# Substitutions in a minibinder against an IrrE N-terminal-like domain

The surface this binder covers is built mostly from helices, with a few loops at its margins, and it mixes nonpolar side chains with charged ones. It belongs to an IrrE N-terminal-like domain-containing protein from an unclassified Lentisphaerota organism, and the sequence shown may be just one domain of that protein. The binder is a helical minibinder of 76 residues.

Target sequence: MKLHMFDVEKNKFVLSIHIRWIKLLAKISKQFRSVCEVFTAFREDIPMGLCFKRDGQYYIFMNDTGKVNDYVFKHEIAHIKLGHVGKKEKPGIIERMKQELEADKYALEVLKCKPLLMWRTLSVFCDEIDEKYFRSGHADDSCYAHYLMALNRLHHAEELMGMNEDIGI

Starting binder sequence: LSKEIKEFLKKNGLSEEKLKKAREKIKSDPGYQERMNKKVLELVKAGDFDSSDKEFLLKSVKKLSDEVKDYLKKNL

Modelled complex:
């Protein structure tokens, strides 16, 4: 299993030295016989992470929140593992929301992402969306649905941390 | 919010009002913030975290107490 990282100085993808992620890909590669290589980059213009398939290759782009974001990487790998990527038809809003919940569940239960890192990521994300939503009044139904789903995912991370009694659920 | 989205939330035991109320409590209740920071400290002490997790955890300092930040800086 190969991991390629986008090198800004060389303006190209190069073979990665991210030991944690290489080991993770090696561990799950037996289940991903068709996934030989993953191409990833850190970007400032995306809210958290995304993945896609192009020309038979898997790409993972992550927000530049640090050198290693175990939750975001595992969440995007979950999308690849669950077959959410490279579908012929674009999923509608409801199916997209289900896919996000499935990816979190897989990342937590199978890939053993740490709930504290999930909570930290979603907390920052929800604050950014809160600010945008409040300032603009309202986004369209799609943006608002994604916000409500992010709140739900945040509450789930808080429950996993043992804070469910304090949040009034 | 469209009818389809409201039905999806309802089927999953969620309501827009409940989610918003819970979020406001998280943001505004000093007691909640104190208990959350105590829980974060417990999990950091018990967890298998390293220096890369430290950088990520510290990046949004507005939500962590000085005690938690000091622990992260000194021990990771």
């Amino acid at each position: 299993m190969k991991l390629h990282m986008f090198d800004v100085e060389k303006n190209k993808f190069v073979l990665s030295i991210h030991i944690r992620w290489i080991k993770l890909l090696a561990k799950i590669s037996k289940q991903f016989r068709s996934v030989c290589e993953v191409f990833t980059a850190f970007r400032e213009d995306i809210p958290m992470g995304l993945c896609f398939k192009r020309d038979g290759q898997y790409y993972i782009f992550m927000n530049d929140t640090g050198k290693v974001n175990d939750y975001v990487f595992k969440h995007e790998i979950a999308h690849i593992k669950l077959g959410h990527v490279g579908k012929k038809e674009k999923p509608g809003i409801i199916e997209r929301m289900k896919q996000e919940l499935e990816a979190d569940k897989y990342a937590l239960e199978v890939l053993k992402c740490k709930p504290l890192l999930m909570w930290r990521t979603l907390s920052v994300f929800c604050d950014e969306i809160d600010e945008k939503y409040f300032r603009s009044g309202h986004a369209d139904d799609s943006c608002y649905a994604h916000y409500l789903m992010a709140l739900n995912r945040l509450h789930h991370a808080e429950e996993l941390m043992g804070m469910n009694e304090d949040i009034g659920i | 919010l469209s009818k389809e989205i409201k039905e999806f939330l309802k089927k999953n035991g969620l309501s827009e009002e409940k989610l918003k109320k819970a979020r406001e409590k998280i943001k505004s209740d000093p007691g909640y913030q104190e208990r959350m920071n105590k829980k974060v400290l417990e999990l950091v002490k018990a967890g298998d975290f390293d220096s890369s997790d430290k950088e990520f955890l510290l990046k949004s300092v507005k939500k962590l107490s000085d005690e938690v930040k000091d622990y992260l800086k000194k021990n990771l």

Every structure and outcome here comes from computational prediction, and none is measured in an assay. Each trial makes one or more substitutions in the incumbent, meaning the best design so far, and is compared with it. Substitutions always refer to the binder.

## 1. L43A and F56L

With L43A and F56L together, predicted affinity is lower than for the starting design. The binder's Leu43, in helix 3, rests against the target's Met161, whereas Ala43 only grazes target Leu116. In helix 4, the ring of Phe56 lies against the target's Asn69, Leu117, Arg120 and Thr121, and of these Leu56 keeps only Asn69.

Both substitutions shrink a nonpolar side chain, and packing is also lost at binder Val40 and Leu57. New hydrogen bonds from binder Tyr32 and Lys39 apparently do not make up for this. The cost cannot be divided between the two changes, and neither is kept.

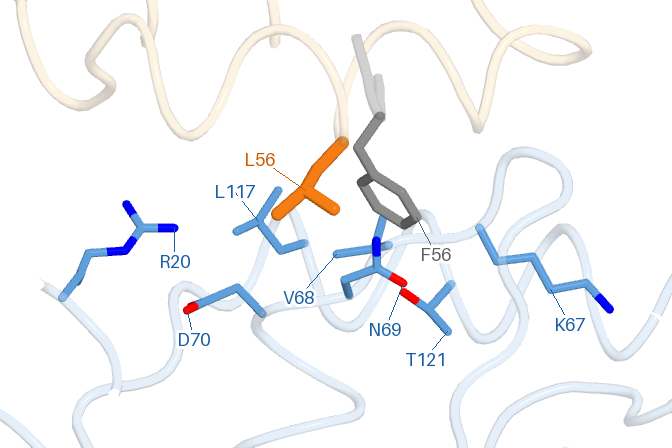
F56L, with the old side chain in gray, the new one in orange and target residues, including Asn69, Leu117 and Thr121, in blue. In every panel, a dashed line is a polar contact in that particular model; the text follows the consensus of the predictions, so the two can differ.

## 2. F49S

F49S is expected to reduce affinity. The binder's Phe49 sits in the loop between helices 3 and 4, where it covers the target's Lys114, Leu116 and Leu117. Ser49 makes only glancing contact with Lys114 and Leu116 and no longer reaches Leu117. Leucines and the hydrocarbon stem of a lysine form a greasy patch, which a small polar side chain probably leaves exposed. Phe49 stays.

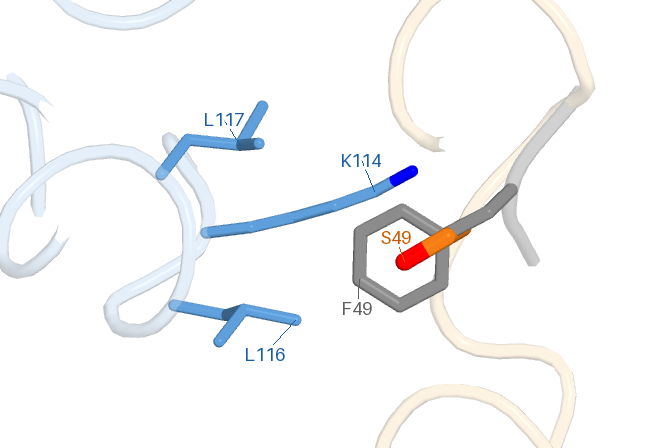
F49S beside the target's Lys114, Leu116 and Leu117.

## 3. M36E and F56H

The pair M36E and F56H ranks far worse than the incumbent. The model cannot place this variant on the target with confidence, so only the old contacts can be read. The binder's Met36, in helix 3, lies against the target's Trp119 and Met163, and glutamate would bring a charge to that nonpolar site. Histidine would put a smaller, more polar ring where Phe56 meets target Leu117 and its neighbors. Either change could be responsible, and both are dropped.

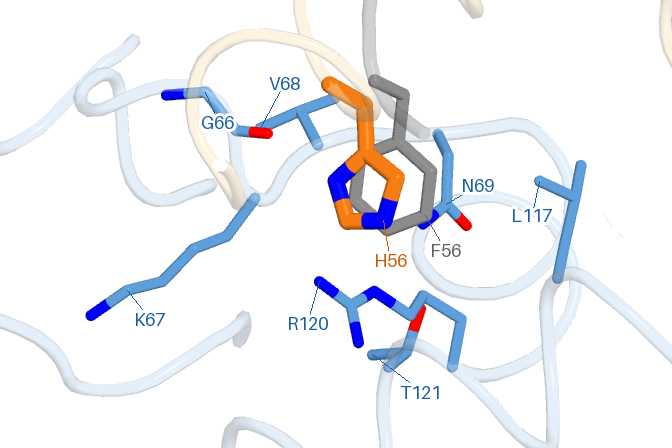
F56H near the target's Asn69, Leu117, Arg120 and Thr121.

## 4. E16F

Predicted affinity is much lower with E16F. In the incumbent, Glu16 of helix 2 hydrogen-bonds to the target's Tyr144 while packing against that ring and against target Leu148. Phenylalanine cannot accept the hydrogen bond, and its rigid bulk may not fit the space. These explanations remain inferences, since the variant has no reliable bound arrangement to inspect. Glu16 is retained.

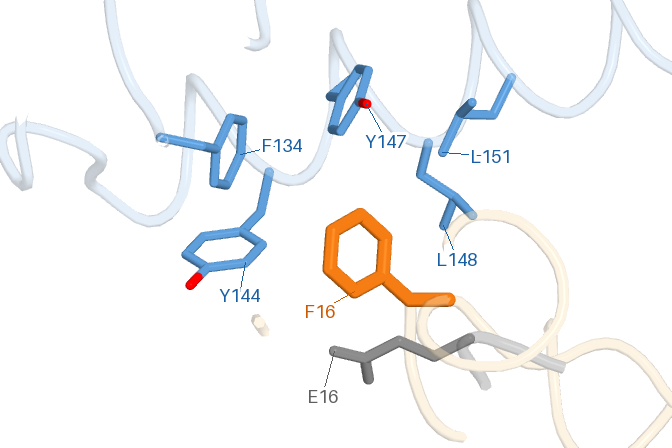
E16F among the target's Tyr144, Tyr147, Leu148 and Leu151.

## 5. M36K

M36K, made alone, is computed to be strongly unfavorable. Lysine is long and flexible like methionine, but it would carry a positive charge into the spot where the binder meets the target's Trp119 and Met163. No dependable complex emerges. The likely problem is the cost of taking a charged group out of water, and the result shows that a change at position 36 is enough to upset the predicted interface. The incumbent keeps Met36.

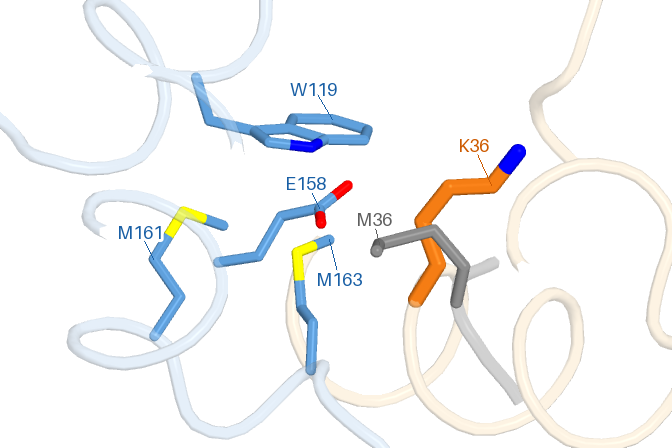
M36K beside the target's Trp119, Glu158, Met161 and Met163.

## 6. F49V

The F49V variant ranks lower than the incumbent. Val49 still packs against the target's Leu116 but gives up the contacts that Phe49 makes with Lys114 and Leu117. Nearby, binder Asp50 gains a salt bridge to target Lys114, while binder Leu57 loses touch with Leu116. Taken with the serine result, this suggests that nonpolar character alone is insufficient and that the side chain must also reach across the patch. Valine is not adopted.

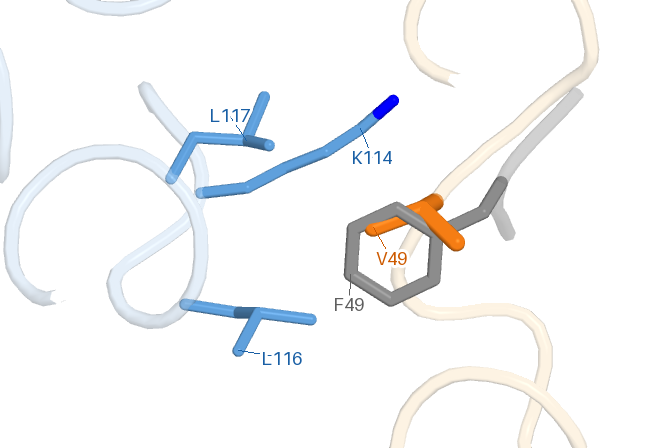
F49V with the target's Lys114, Leu116 and Leu117.

## 7. K27N

K27N leaves predicted affinity about the same. The binder's Lys27, in helix 2, forms a salt bridge with the target's Asp130, and the shorter, neutral Asn27 finds no lasting partner. Meanwhile binder Arg23 picks up a hydrogen bond to target Tyr147. The lysine's bridge may be worth little, as is common for ion pairs exposed to water, or the new bond may offset its loss. With no gain, Lys27 remains.

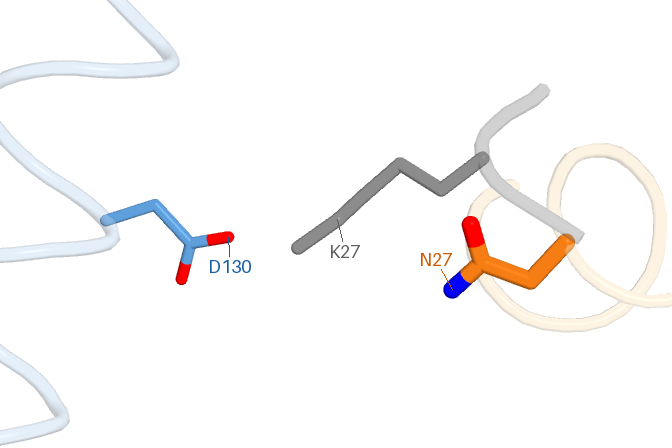
K27N opposite the target's Asp130.

## 8. F49M

With F49M, the design ranks level with the incumbent. Met49 lies against the target's Lys114, Leu116 and Leu117, just as phenylalanine does. Methionine has no ring, so this loop position appears to need nonpolar reach more than aromaticity. That reading also accounts for the poorer showing of serine and valine. A tie does not displace the incumbent, which still carries Phe49.

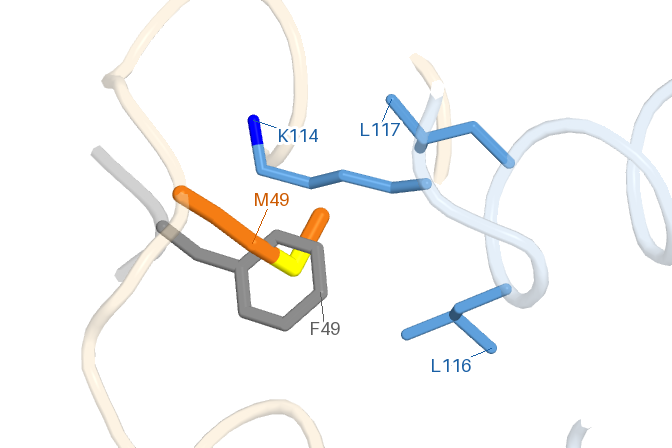
F49M against the target's Lys114, Leu116 and Leu117.

## 9. S2D and D50T

Combining S2D with D50T is computed to be roughly neutral. Near the binder's N-terminus, Ser2 makes a backbone hydrogen bond to the target's Asp141, which Asp2 merely brushes. In the loop before helix 4, Asp50 forms a salt bridge with target Arg20, and Thr50 has no stable contact. Binder Ser60 gains a hydrogen bond to target Arg120.

Neither lost interaction seems essential, perhaps in part because binder Asp53 also pairs with Arg20, although opposing effects could be hidden in the combination. Neither substitution is carried forward.

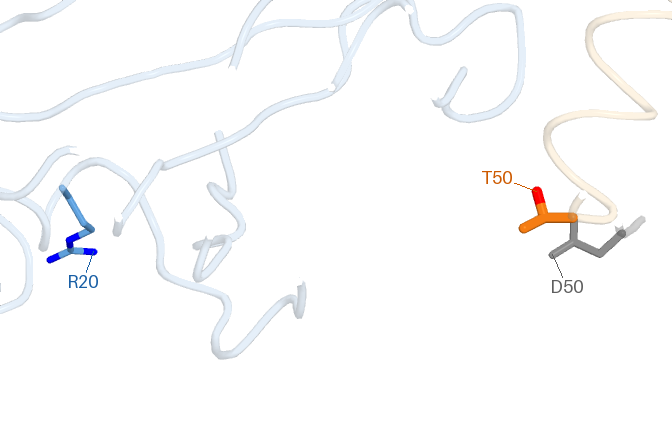
D50T near the target's Arg20.

## 10. L43P

L43P is expected to reduce affinity sharply. The binder's Leu43 packs against the target's Met161, while Pro43 makes only a faint contact with target Leu116. Other packing fades too: binder Val40 leaves target Trp119, and binder Leu57 leaves target Leu117.

Proline lacks the backbone NH needed for helical hydrogen bonding, so distortion of helix 3 plausibly adds to the loss of the leucine side chain. That would fit a larger drop than the one seen with the alanine-containing variant of trial 1. Leu43 stays.

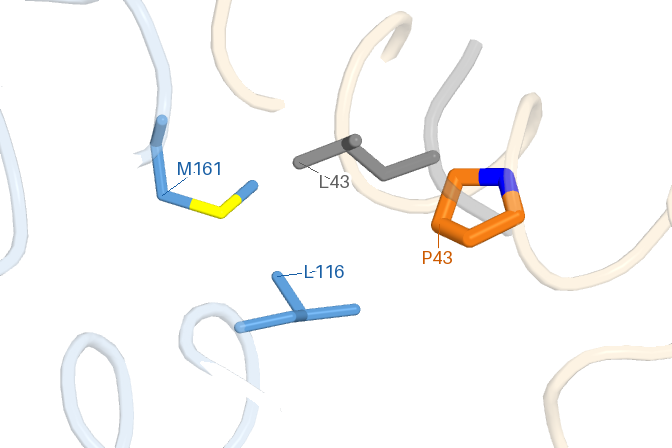
L43P beside the target's Leu116 and Met161.

## 11. L14S

For L14S, predicted affinity is higher than the incumbent's. Position 14 lies in the binder's loop between helices 1 and 2. Leucine there packs against the target's Asn152, and with serine the contact becomes a backbone hydrogen bond to the same residue. A smaller side chain may let the loop settle where it can satisfy this polar partner.

The gain comes even though binder Lys25 loses its hydrogen bond to the backbone of target Asp166. The variant becomes the incumbent, and Ser14 is carried forward.

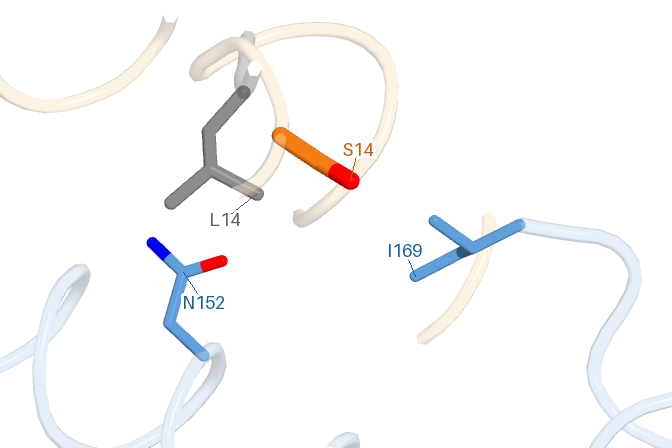
L14S with the target's Asn152 and Ile169.

## 12. M36Q

On the Ser14 incumbent, M36Q ranks far lower. Here the binder's Met36 nestles among the target's Trp119, Met161 and Met163, and the glutamine variant cannot be docked with confidence. Glutamine is uncharged and close to methionine in size, so charge alone does not explain the trouble at this position. Polarity is the likelier common cause, because an amide in this nonpolar site would give up its hydrogen bonds to water with little in return. Met36 is kept.

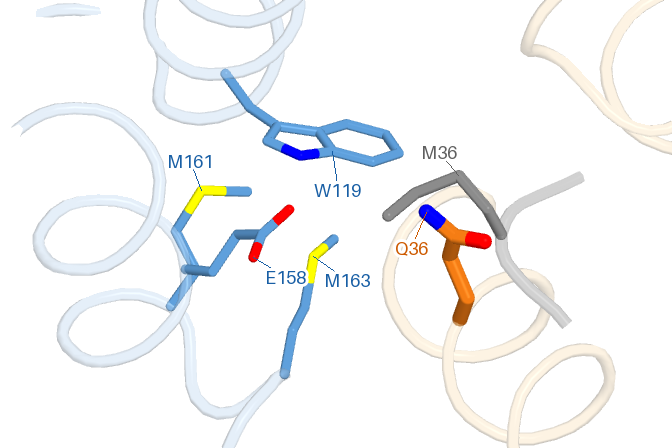
M36Q among the target's Trp119, Glu158, Met161 and Met163.

## 13. L57I and S60Q

Together, L57I and S60Q are computed to be highly unfavorable. Both lie in helix 4, where the binder's Leu57 packs against the target's Leu116, Leu117 and Arg120, and Ser60 hydrogen-bonds to Arg120. Isoleucine branches closer to the backbone than leucine, and glutamine is much longer than serine, so either might crowd a close-fitting stretch. The variant's placement is too uncertain to show new contacts, and the two effects cannot be separated. The incumbent is unchanged.

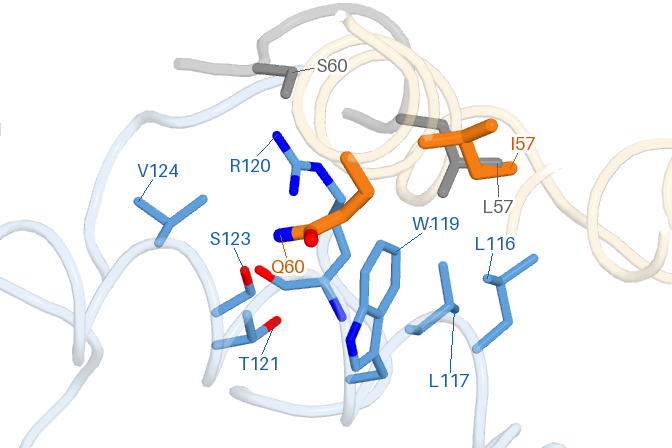
L57I and S60Q, with the variant laid onto the earlier design's pose, near the target's Leu116, Leu117, Trp119 and Arg120.

## 14. Y32F and V61S

Y32F with V61S is expected to enhance affinity. The binder's Tyr32, in helix 3, hydrogen-bonds to the target's Glu158. Phe32 lacks the hydroxyl and packs against target Met163 and Ile167, nonpolar partners that suit a plain ring. Just past helix 4, Val61 only skims target Arg120, and Ser61 has no persistent contact.

Elsewhere, binder Lys25 regains its bond to the backbone of target Asp166, and binder Leu64 packs against Arg120. The benefit could come from the ring, from an adjustment of the loop around position 61, or from both. The two substitutions join Ser14 in the new incumbent.

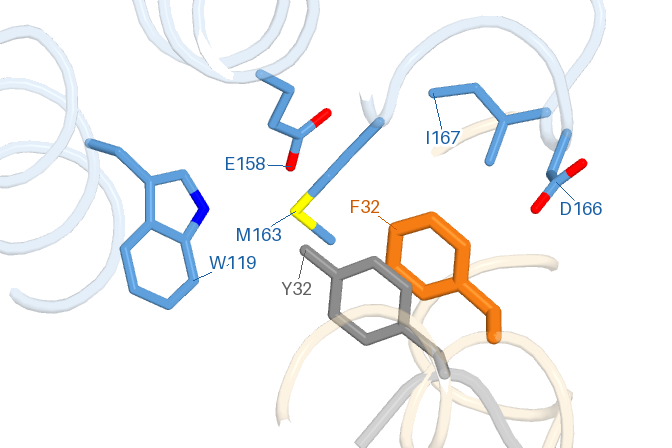
Y32F near the target's Glu158, Met163 and Ile167.

## 15. V44L

V44L makes no appreciable difference to predicted affinity. The binder's Val44, in helix 3, scarcely reaches the target's Leu116, and the longer Leu44 packs against it. The contacts do not explain why this brings no benefit, though binder Val40, Leu43, Phe49 and Leu57 may already cover that leucine adequately. Val44 remains.

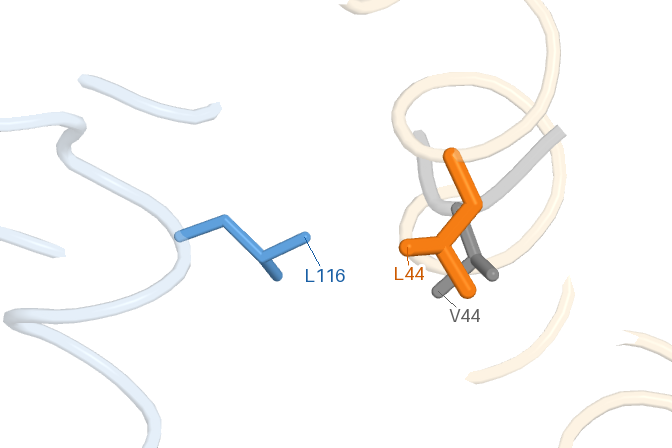
V44L next to the target's Leu116.

## 16. F32W and K39E

The design bearing F32W and K39E ranks worse than the incumbent. Binder Trp32 keeps the contact with the target's Ile167 but lies against Glu158 in place of Met163. Further along helix 3, Glu39 packs against target Met163 much as Lys39 does.

The larger ring may fit less well, or the reversed charge may be unwelcome in a region that includes the target's acidic Glu158 and Asp166. This trial cannot distinguish the two, and Phe32 and Lys39 both stay.

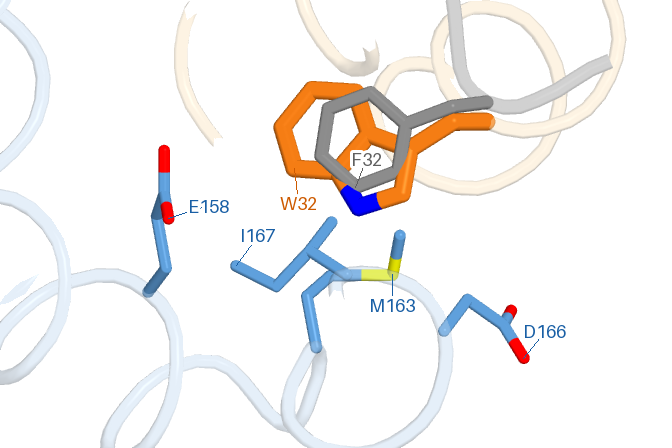
F32W beside the target's Glu158, Met163, Asp166 and Ile167.

## 17. R23W and M36I

With R23W and M36I, predicted affinity is essentially unchanged. The binder's Arg23, in helix 2, forms salt bridges with the target's Asp127 and Asp130 and rests on Leu151. Trp23 instead packs against target Cys126, Asp127, Leu151 and Leu154, with hydrogen bonds to Asp130 and Tyr147. Broader packing may be compensating for the lost ion pairs. The backbone hydrogen bond to target Asn152 also passes from binder Ser14 to Asn12.

Ile36 preserves methionine's contacts with target Trp119 and Met163. Its tolerance, at least alongside Trp23, supports the idea that position 36 needs a nonpolar side chain. Neither substitution is taken up.

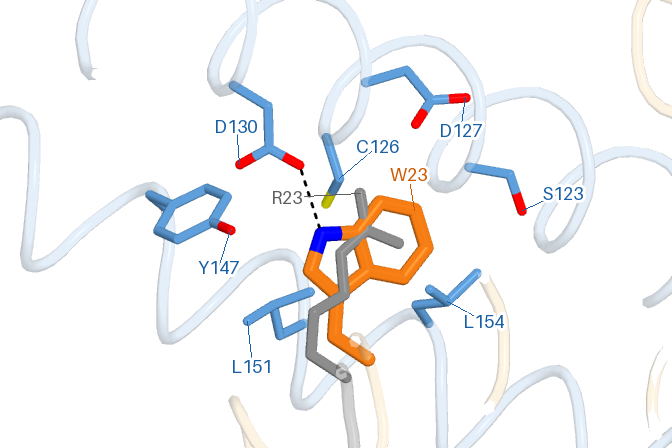
R23W among the target's Cys126, Asp127, Asp130, Tyr147, Leu151 and Leu154.

## 18. L43A and V44L

The combination of L43A and V44L ranks about even with the incumbent. Binder Ala43 keeps contact with the target's Leu116 but loses the Met161 contact made by Leu43, while Leu44 packs against Leu116 more fully than valine does. Binder Arg35 and Lys39 gain contacts with target Met163 and Gly162, respectively.

The larger neighbor may make up for the smaller residue, or Leu43 may matter only modestly. The latter would point toward F56L as the cost in trial 1, but the backgrounds differ and L43A is never tested alone. The incumbent stands.

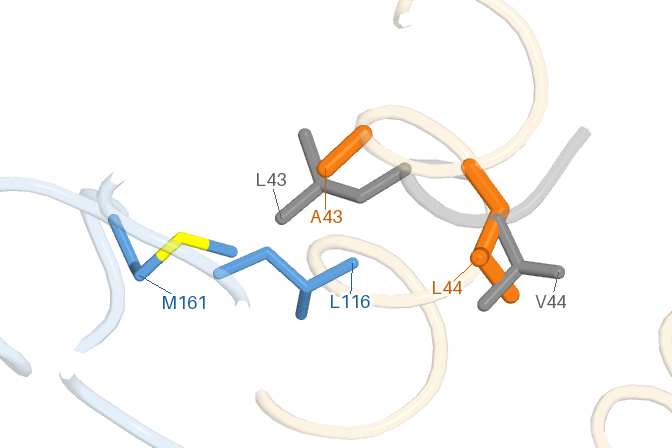
L43A and V44L with the target's Leu116 and Met161.

## The resulting design

The best design overall is the one from trial 14, carrying L14S, Y32F and V61S. It ranks far better than the starting binder, and its interface is predicted with confidence.

Final binder sequence: LSKEIKEFLKKNGSSEEKLKKAREKIKSDPGFQERMNKKVLELVKAGDFDSSDKEFLLKSSKKLSDEVKDYLKKNL

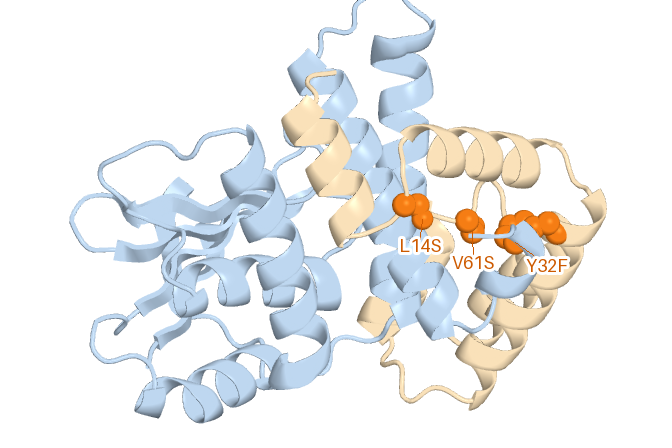
The whole final complex, with the target in pale blue, the binder in pale orange and the side chains that differ from the start as orange spheres.

## What this target wants from a binder

The predictions favor nonpolar cover for two neighboring target patches. Against Trp119 and Met163, binder position 36 does well with methionine and accepts isoleucine in the one combination tried. Across Lys114, Leu116 and Leu117, position 49 needs the reach of phenylalanine or methionine. Binder Phe56, Leu57 and Ser60 line the stretch around target Leu117 and Arg120 and are best retained, although they are changed only in pairs. Helix 1 adds packing from Ile5 and Phe8 around target Ile94 and Met97, which no trial tests.

Among polar contacts, the predictions favor Glu16 against target Tyr144 and a small serine at position 14, whose loop hydrogen-bonds to target Asn152. Phe32, facing target Met163 and Ile167, is favored in company with Ser61. The salt bridges from binder positions 23, 27 and 50 appear replaceable in the variants tried, and extra bulk at position 44 brings no computed gain.

The modelled results argue against polar or charged residues at position 36, short side chains at 49, phenylalanine at 16 and proline at 43 within helix 3. They also disfavor tryptophan at 32 combined with glutamate at 39.